Biochemist: How does the starting design, a 70-residue minibinder, sit on its target, a bacterial DUF86 domain-containing protein?

The target sequence is: MNQKDKTILIKIMDYCLEIKDTHNFFKQNKELFTNEKNGFIYRNSITMPILQIGELSKMLSIEFLNEYTKIPWKMIMRMRDIVAHHYGSLDYEIVWNTSVSDIPELYQGIEEILKE

The starting binder is: MKFSSDAEIFFRAVRYYIEGLLRKGLSPEEAKKKFKQLFSIIDEYGYTKEELIEYLKNDPEALDIVRENA

A model of the two together, with the target as the first chain:
């Protein structure tokens, strides 16, 4: 794994931690997250890091992506599509589930890679 | 000015929201409505416009649109 890939992975981990911190601040309040009038700060504070994670994943080398296939990198890259193409209540549910389930798994998977 | 841990997380969330608004490209009328809602939420959490302005002091694009709609 080259130095550029390591730098990208660290940035992805930092965004994963931002998402965790945001959920802690808002007490993982899904009702607030989905509220059309009052949830927009919470939602955007989750969707922007998700967009960045997807963008950063596209910058990983082909060599890295071919070697570390246990992480579903194609799905991670598609996380930017959740933010870019879907605006509505369905988008909120997908974003929520991604942020509480997939993001912690991604963090752990990257952490294991960097320990090697 | 140094912000508490909670204030830092909150204002980072607010900055992300503002960045999203800038990417959309709002009309002046839409921006006025969105910032009215934003300032109401900031006040509800016990923070001020002045604190937001201080937080954004090194982000001129975000600072400009906040000031234009304050």
């Amino acid at each position: 794994m080259n130095q550029k890939d390591k730098t990208i992975l660290i940035k992805i981990m930092d965004y994963c931690l931002e998402i965790k911190d945001t959920h802690n601040f808002f007490k993982q309040n899904k009702e607030l997250f989905t509220n059309e009038k009052n949830g927009f700060i919470y939602r955007n504070s989750i969707t922007m890091p998700i967009l960045q994670i997807g963008e950063l994943s596209k910058m990983l080398s082909i060599e890295f992506l071919n070697e570390y296939t246990k992480i579903p990198w194609k799905m991670i890259m598609r996380m930017r599509d959740i933010v870019a193409h879907h605006y509505g209540s369905l988008d909120y549910e997908i974003v929520w589930n991604t942020s509480v389930s997939d993001i912690p798994e991604l963090y752990q998977g990257i952490e294991e890679i960097l320990k090697e | 000015m140094k912000f508490s841990s909670d204030a830092e997380i909150f204002f980072r969330a607010v900055r992300y929201y503002i960045e999203g608004l800038l990417r959309k490209g709002l009309s002046p009328e839409e921006a006025k409505k969105k910032f009215k809602q934003l300032f109401s939420i900031i006040d509800e959490y016990g923070y001020t416009k002045e604190e937001l302005i201080e937080y954004l002091k090194n982000d001129p694009e975000a600072l400009d649109i906040v000031r234009e709609n304050a």

Structural biologist: None of these binders has been made or tested, so structures and outcomes alike are predictions. On the binder's first helix, Asp6, Ile9 and Phe10 gather around target Phe25, Arg12 rests against target Glu18, and Tyr17 meets target Phe40 and Ile41. Binder Tyr16 hydrogen-bonds to target Glu18, makes a backbone hydrogen bond with target Asn44, and covers target Ser45, Met48 and Pro49. On the binder's second helix, Leu38 touches target Ile41, Ile41 touches target Asn38 and Phe40, and Tyr45 lies against target Phe25 and Phe26.

Biochemist: How would you categorise the first step, the binder changes F10Y, Y16F and I41V: affinity-enhancing, reducing or neutral?

Structural biologist: Strongly affinity-reducing, by prediction. Binder Tyr10 adds target Phe26 and Val41 trades target Asn38 for target Ile41, but Phe16, lacking tyrosine's hydroxyl, loses both hydrogen bonds. That loss may contribute, though the changes cannot be separated.

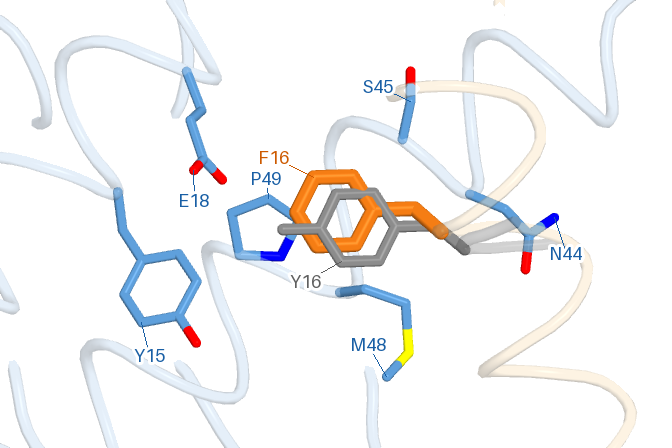
Y16F near target Glu18, Asn44 and Met48, with the old side chain gray, the new one orange and target residues blue. The close-ups each come from a single predicted structure, whose polar contacts are dashed; the description keeps to bonds found in a majority of the models.

Biochemist: Is binding lower or higher after F10Y, E19L and Y45E?

Structural biologist: Much lower than the start, in the model. Binder Tyr10 keeps target Phe25 and Leu19 only grazes target Met48, while Glu45 lets go of target Phe25 and Phe26. A carboxylate probably suits those oily rings poorly.

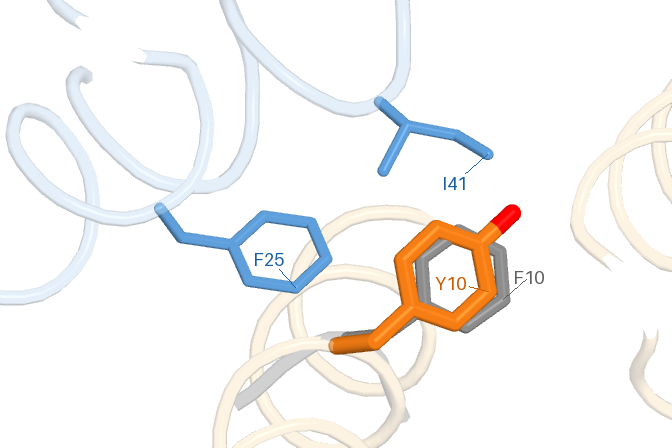
F10Y beside target Phe25 and Ile41.

Biochemist: Would E19M with G20S hurt how the binder sticks?

Structural biologist: No, it's predicted to help, and this becomes the current lead. Binder Met19 has no lasting target contact, but Ser20 gains a hydrogen bond to target Asn44. Giving that amide a polar partner where glycine offers no side chain is a plausible benefit.

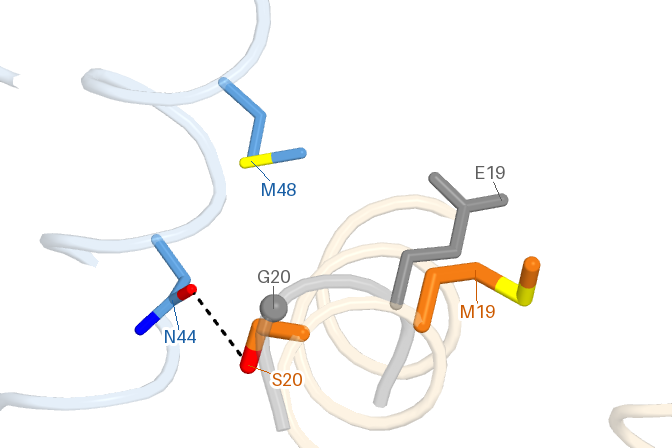
G20S and E19M with target Asn44 and Met48.

Biochemist: After F10L, R23S and Y45D, does that lead bind more or less avidly?

Structural biologist: Far less avidly, the prediction suggests. The variant cannot be placed reliably, so its contacts are unknown. Binder Arg23 only skims target Met48 in the lead; removing the rings of binder Phe10 and Tyr45 from target Phe25 seems likelier to matter.

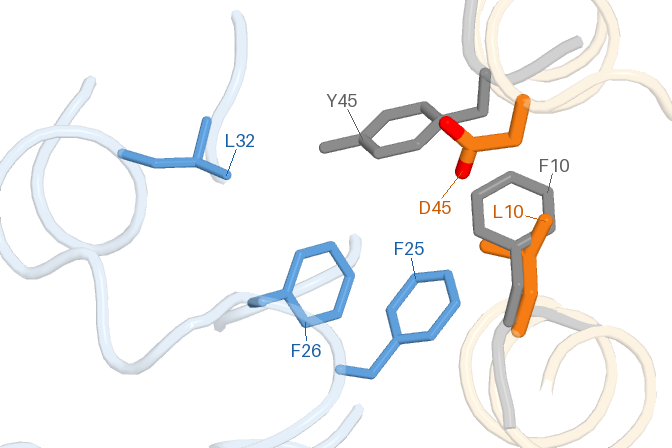
Y45D and F10L with target Phe25, Phe26 and Leu32.

Biochemist: Which category fits I41Y with Y45I?

Structural biologist: Affinity-reducing, as modelled. Binder Tyr41 keeps target Phe40 and Ile41, but Ile45 no longer holds target Phe25 and Phe26, perhaps for lack of reach. A new salt bridge from binder Arg12 to target Asp21 apparently fails to compensate.

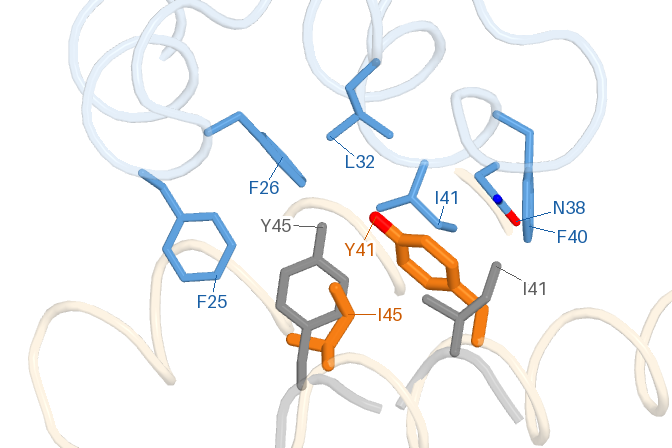
I41Y and Y45I among target Phe25, Phe26, Phe40 and Ile41.

Biochemist: Do Y16K and I41L leave binding lower or higher?

Structural biologist: Lower, by prediction. Binder Lys16 forms a salt bridge with target Glu18 and a backbone hydrogen bond with target Asn44, but gives up the ring's packing. Binder Ile9 and Arg12 also lose target Asp21 and Glu18, respectively. Binder Leu41 keeps isoleucine's partners, so the lost packing may be the cost.

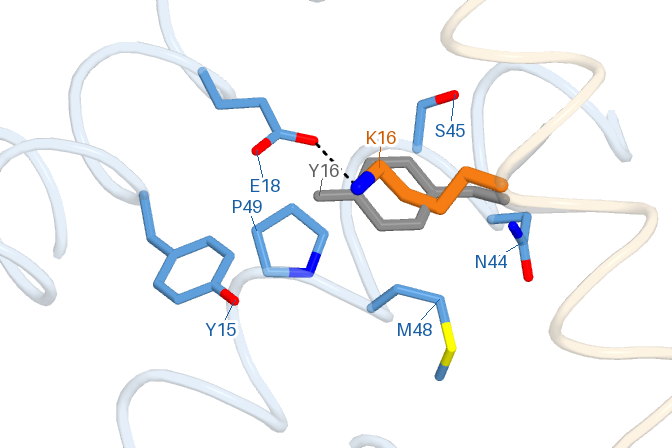
Y16K near target Glu18, Asn44 and Met48.

Biochemist: Would A13M, Y16W and Y17W hurt?

Structural biologist: Yes, they're predicted to. Binder Met13 reaches target Thr22, Phe25, Phe26 and Ser45, and Trp17 adds target Ile41. However, binder Trp16 loses the bond to target Glu18, and binder Asp6, Ile9 and Leu38 shed contacts. The combined bulk may disturb the fit.

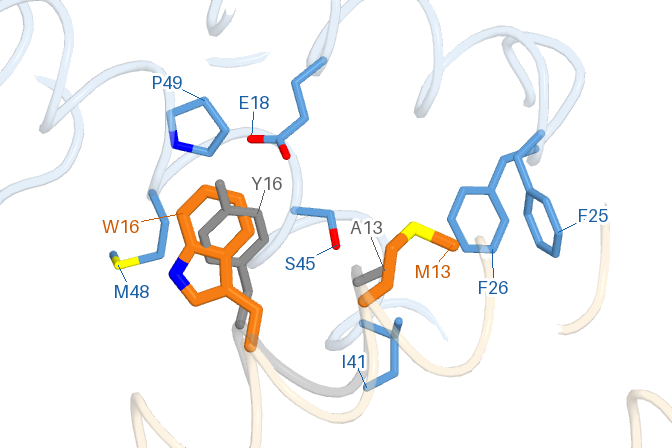
Y16W and A13M with target Glu18, Phe25, Phe26 and Met48.

Biochemist: With S5E, D6N and I41L, does it bind more or less avidly?

Structural biologist: Apparently neither; predicted binding looks unchanged, and the current lead stays. Binder position 5 remains off the interface, Asn6 keeps target Phe25, and Leu41 keeps target Phe40 and Ile41, as similarly sized replacements might.

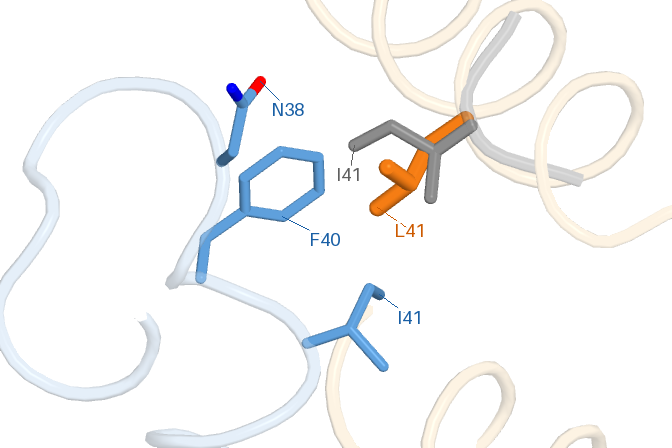
I41L beside target Asn38, Phe40 and Ile41.

Biochemist: How do you categorise R12N with Y16I?

Structural biologist: Affinity-reducing, in the model. Binder Asn12 now hydrogen-bonds to target Glu18, but Ile16 merely touches that glutamate and loses target Ser45 and Pro49. Isoleucine probably replaces neither tyrosine's polar tip nor its broad face.

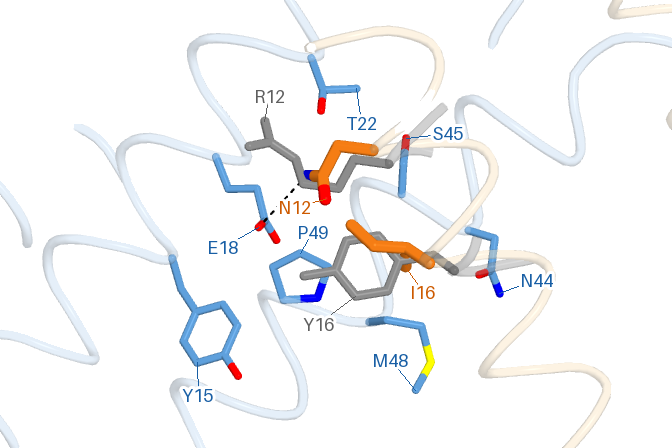
Y16I and R12N with target Glu18, Ser45, Met48 and Pro49.

Biochemist: Is binding lower or higher after D6E, R23W and Y45F?

Structural biologist: It's computed to be much lower, and the contacts don't explain why. Binder Glu6 and Phe45 keep their predecessors' partners, Trp23 loses only a faint touch on target Met48, and Arg12 gains a salt bridge to target Asp21.

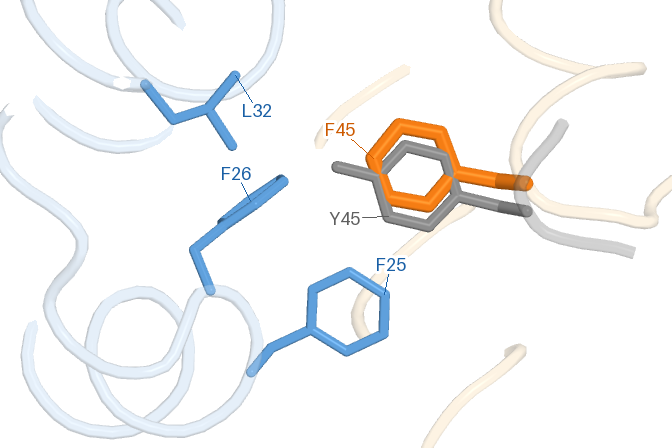
Y45F beside target Phe25, Phe26 and Leu32.

Biochemist: Would R12M, Y16F and L38D hurt its hold?

Structural biologist: Yes, badly, according to the prediction. Binder Met12 still touches target Glu18, but Phe16 cannot hydrogen-bond to it. Binder Asp38 swaps leucine's contact with target Ile41 for target Phe40, putting charge against a hydrophobic surface. Either could contribute.

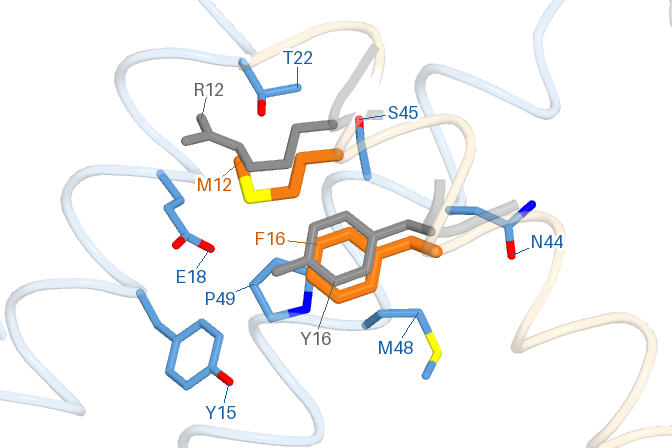
Y16F and R12M near target Glu18, Ser45 and Met48.

Biochemist: After A13L, Y16K and E44Q, is binding more or less avid?

Structural biologist: More avid, the model suggests, and all three enter the current lead. Binder Leu13 settles against target Phe26 and Ser45, where alanine hardly reaches the surface. Binder Lys16 trades ring packing for a salt bridge to target Glu18, and Gln44 brushes target Asn38. Since Y16K also appears in an earlier losing step, its companions seem to matter; leucine may replace some lost packing.

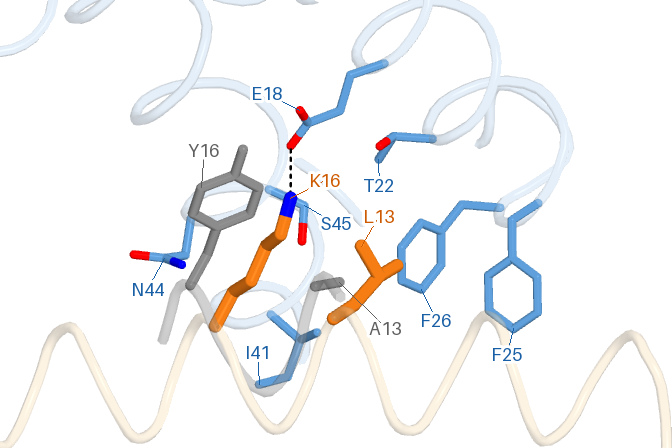
Y16K and A13L with target Glu18, Phe26 and Ser45.

Biochemist: Are I9L, L13F and Q44N together enhancing, reducing or neutral?

Structural biologist: Sharply reducing for predicted affinity. Binder Leu9 keeps target Phe25, Asn44 slips off target Asn38, and Phe13 adds target Thr22 and Phe25. Touching more need not mean fitting better: the rigid ring may be too bulky here.

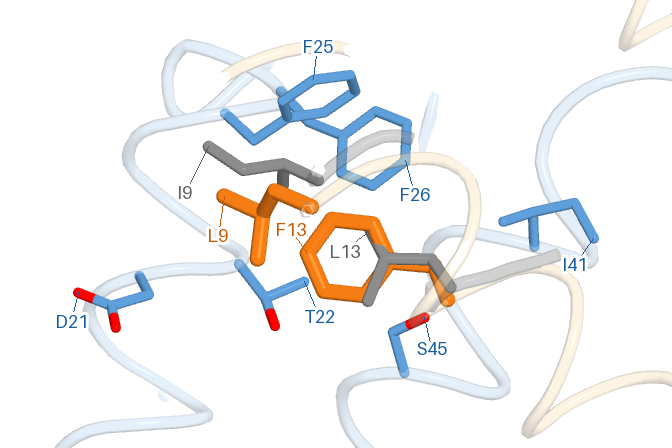
L13F and I9L among target Thr22, Phe25, Phe26 and Ser45.

Biochemist: And is binding lower or higher with L13W and L38Y?

Structural biologist: Far lower, by prediction, with no dependable arrangement on the target. Binder Leu13 already meets target Phe26 and Ser45, while Leu38 skims target Phe40 and Ile41, so large rings might crowd either spot.

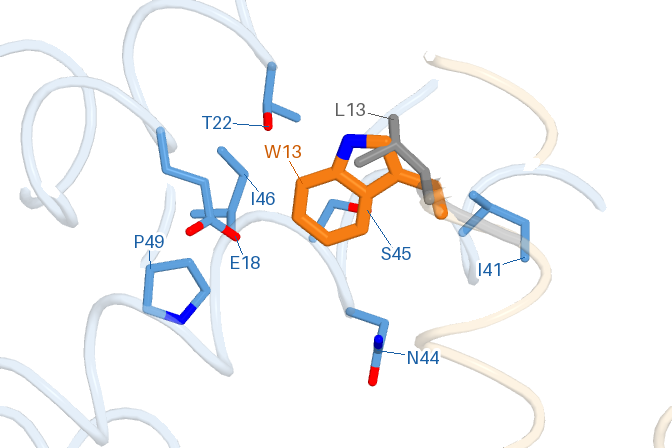
L13W, laid onto the earlier design's pose, near target Thr22, Ile41 and Ser45.

Biochemist: Would S40I, I41L and I53K hurt how it sticks?

Structural biologist: No, they're expected to help, and they join the current lead. Binder Leu41 adds target Ile41 to target Asn38 and Phe40, and Asp6 regains target Phe25. Binder Ile40 and Lys53 stay off the interface. Earlier steps containing I41L bring no gain, so the cause remains uncertain.

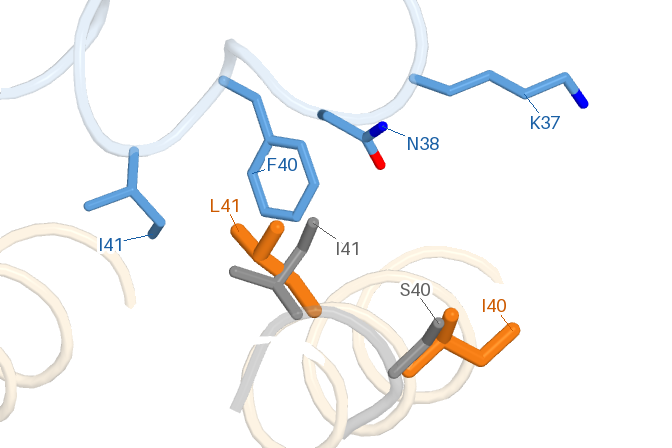
I41L and S40I with target Asn38, Phe40 and Ile41.

Biochemist: After Y17K, Q37M and L38M, does it bind more or less avidly?

Structural biologist: Much less avidly in the prediction, which cannot settle on a placement. In the lead, binder Tyr17 spans target Phe40, Ile41 and Asn44, with binder Gln37 and Leu38 at the same patch. Exchanging that ring for a charge may undermine it.

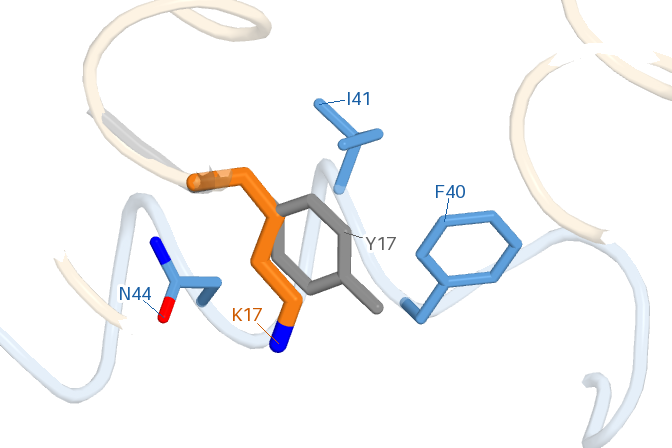
Y17K, superimposed on the earlier design's pose, with target Phe40, Ile41 and Asn44.

Biochemist: What category do L41F and Q44M fall into?

Structural biologist: Affinity-reducing, as computed. Binder Phe41 trades target Asn38 for target Phe26, Met44 leans on target Asn38, and Asp6 loses target Phe25. These exchanges offer no clear explanation.

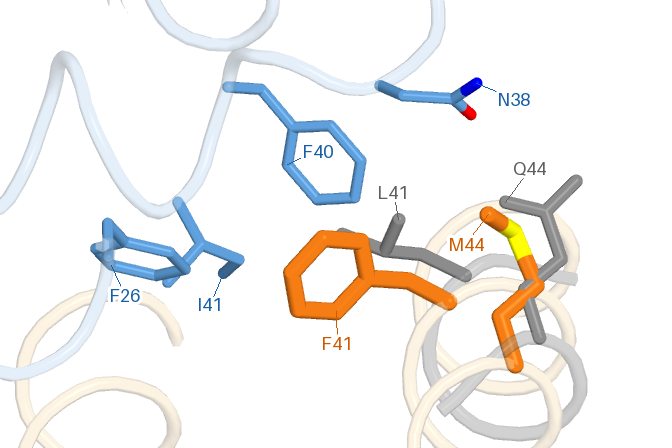
L41F and Q44M with target Phe26, Asn38, Phe40 and Ile41.

Biochemist: Is binding lower or higher after I9V and V14S?

Structural biologist: Neither; it's predicted to be essentially the same, so the current lead stands. Binder Val9 still reaches target Phe25, and Ser14 grazes target Ile41 just as valine does.

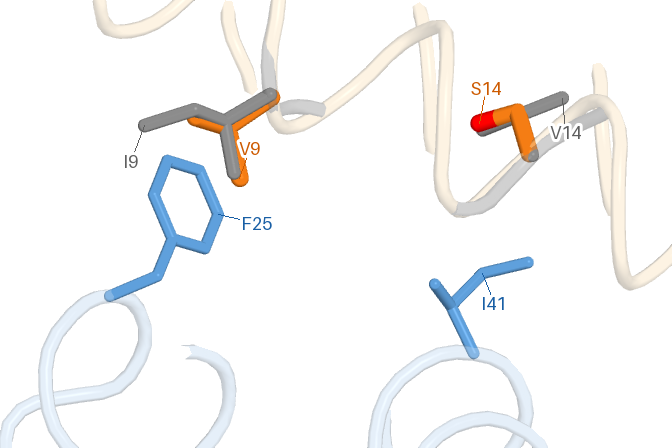
I9V and V14S beside target Phe25 and Ile41.

Biochemist: Would Y17F with L41E hurt?

Structural biologist: Yes, it's predicted to hurt greatly. Binder Phe17 loses target Ile41, and Ser20 loses its bond to target Asn44. Binder Glu41 hydrogen-bonds to the backbone of target Phe40 and Ile41, but that may not repay taking its charge out of water.

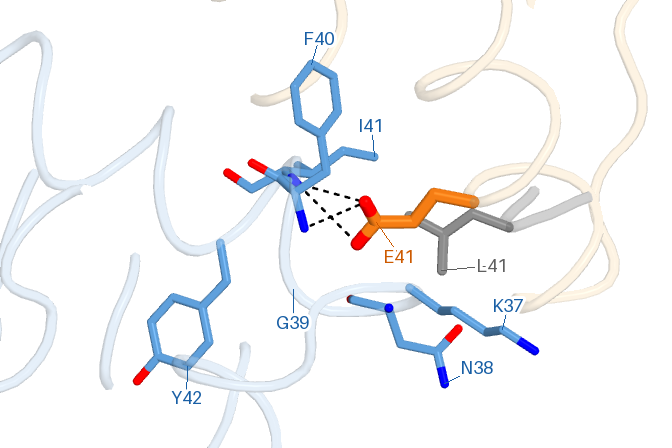
L41E near target Asn38, Phe40 and Ile41.

Biochemist: Which design comes out best overall?

Structural biologist: The one carrying A13L, Y16K, E19M, G20S, S40I, I41L, E44Q and I53K. It is predicted to bind far better than the start, with a confidently modelled interface.

Its sequence is: MKFSSDAEIFFRLVRKYIMSLLRKGLSPEEAKKKFKQLFILIDQYGYTKEELKEYLKNDPEALDIVRENA

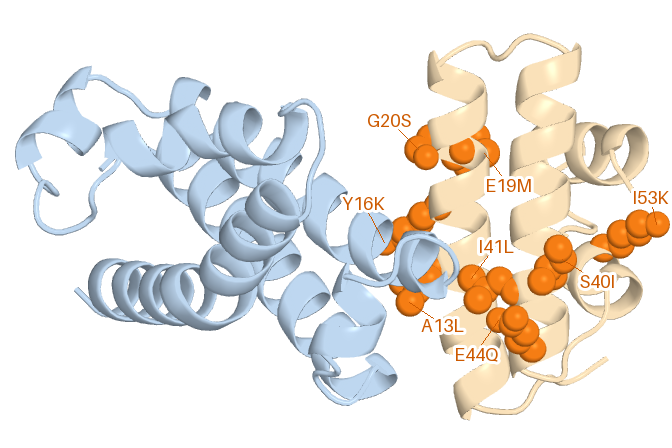
The whole final complex, target pale blue and binder pale orange, with side chains that differ from the start as orange spheres.

Biochemist: So what does this target want from a binder?

Structural biologist: The predictions favor covering its hydrophobic rings: binder Asp6, Ile9 and Phe10 around target Phe25, a medium aliphatic Leu13 against target Phe26, and binder Tyr17, Gln37 and Leu41 around target Phe40. Alongside these they favor polar partners, binder Lys16 for target Glu18 when accompanied by Leu13, and a small Ser20 for target Asn44. Conservative changes look tolerable at binder positions 6 and 9, specifically asparagine and valine.

They disfavor designs with aromatics at binder positions 13 or 41, charges at 17, 38 or 41, or a position 16 that makes no polar bond to target Glu18. They also favor keeping binder Tyr45: it is not among the best design's main contacts, but every step replacing it fares worse. Because the changes come in groups, each of these preferences is an inference.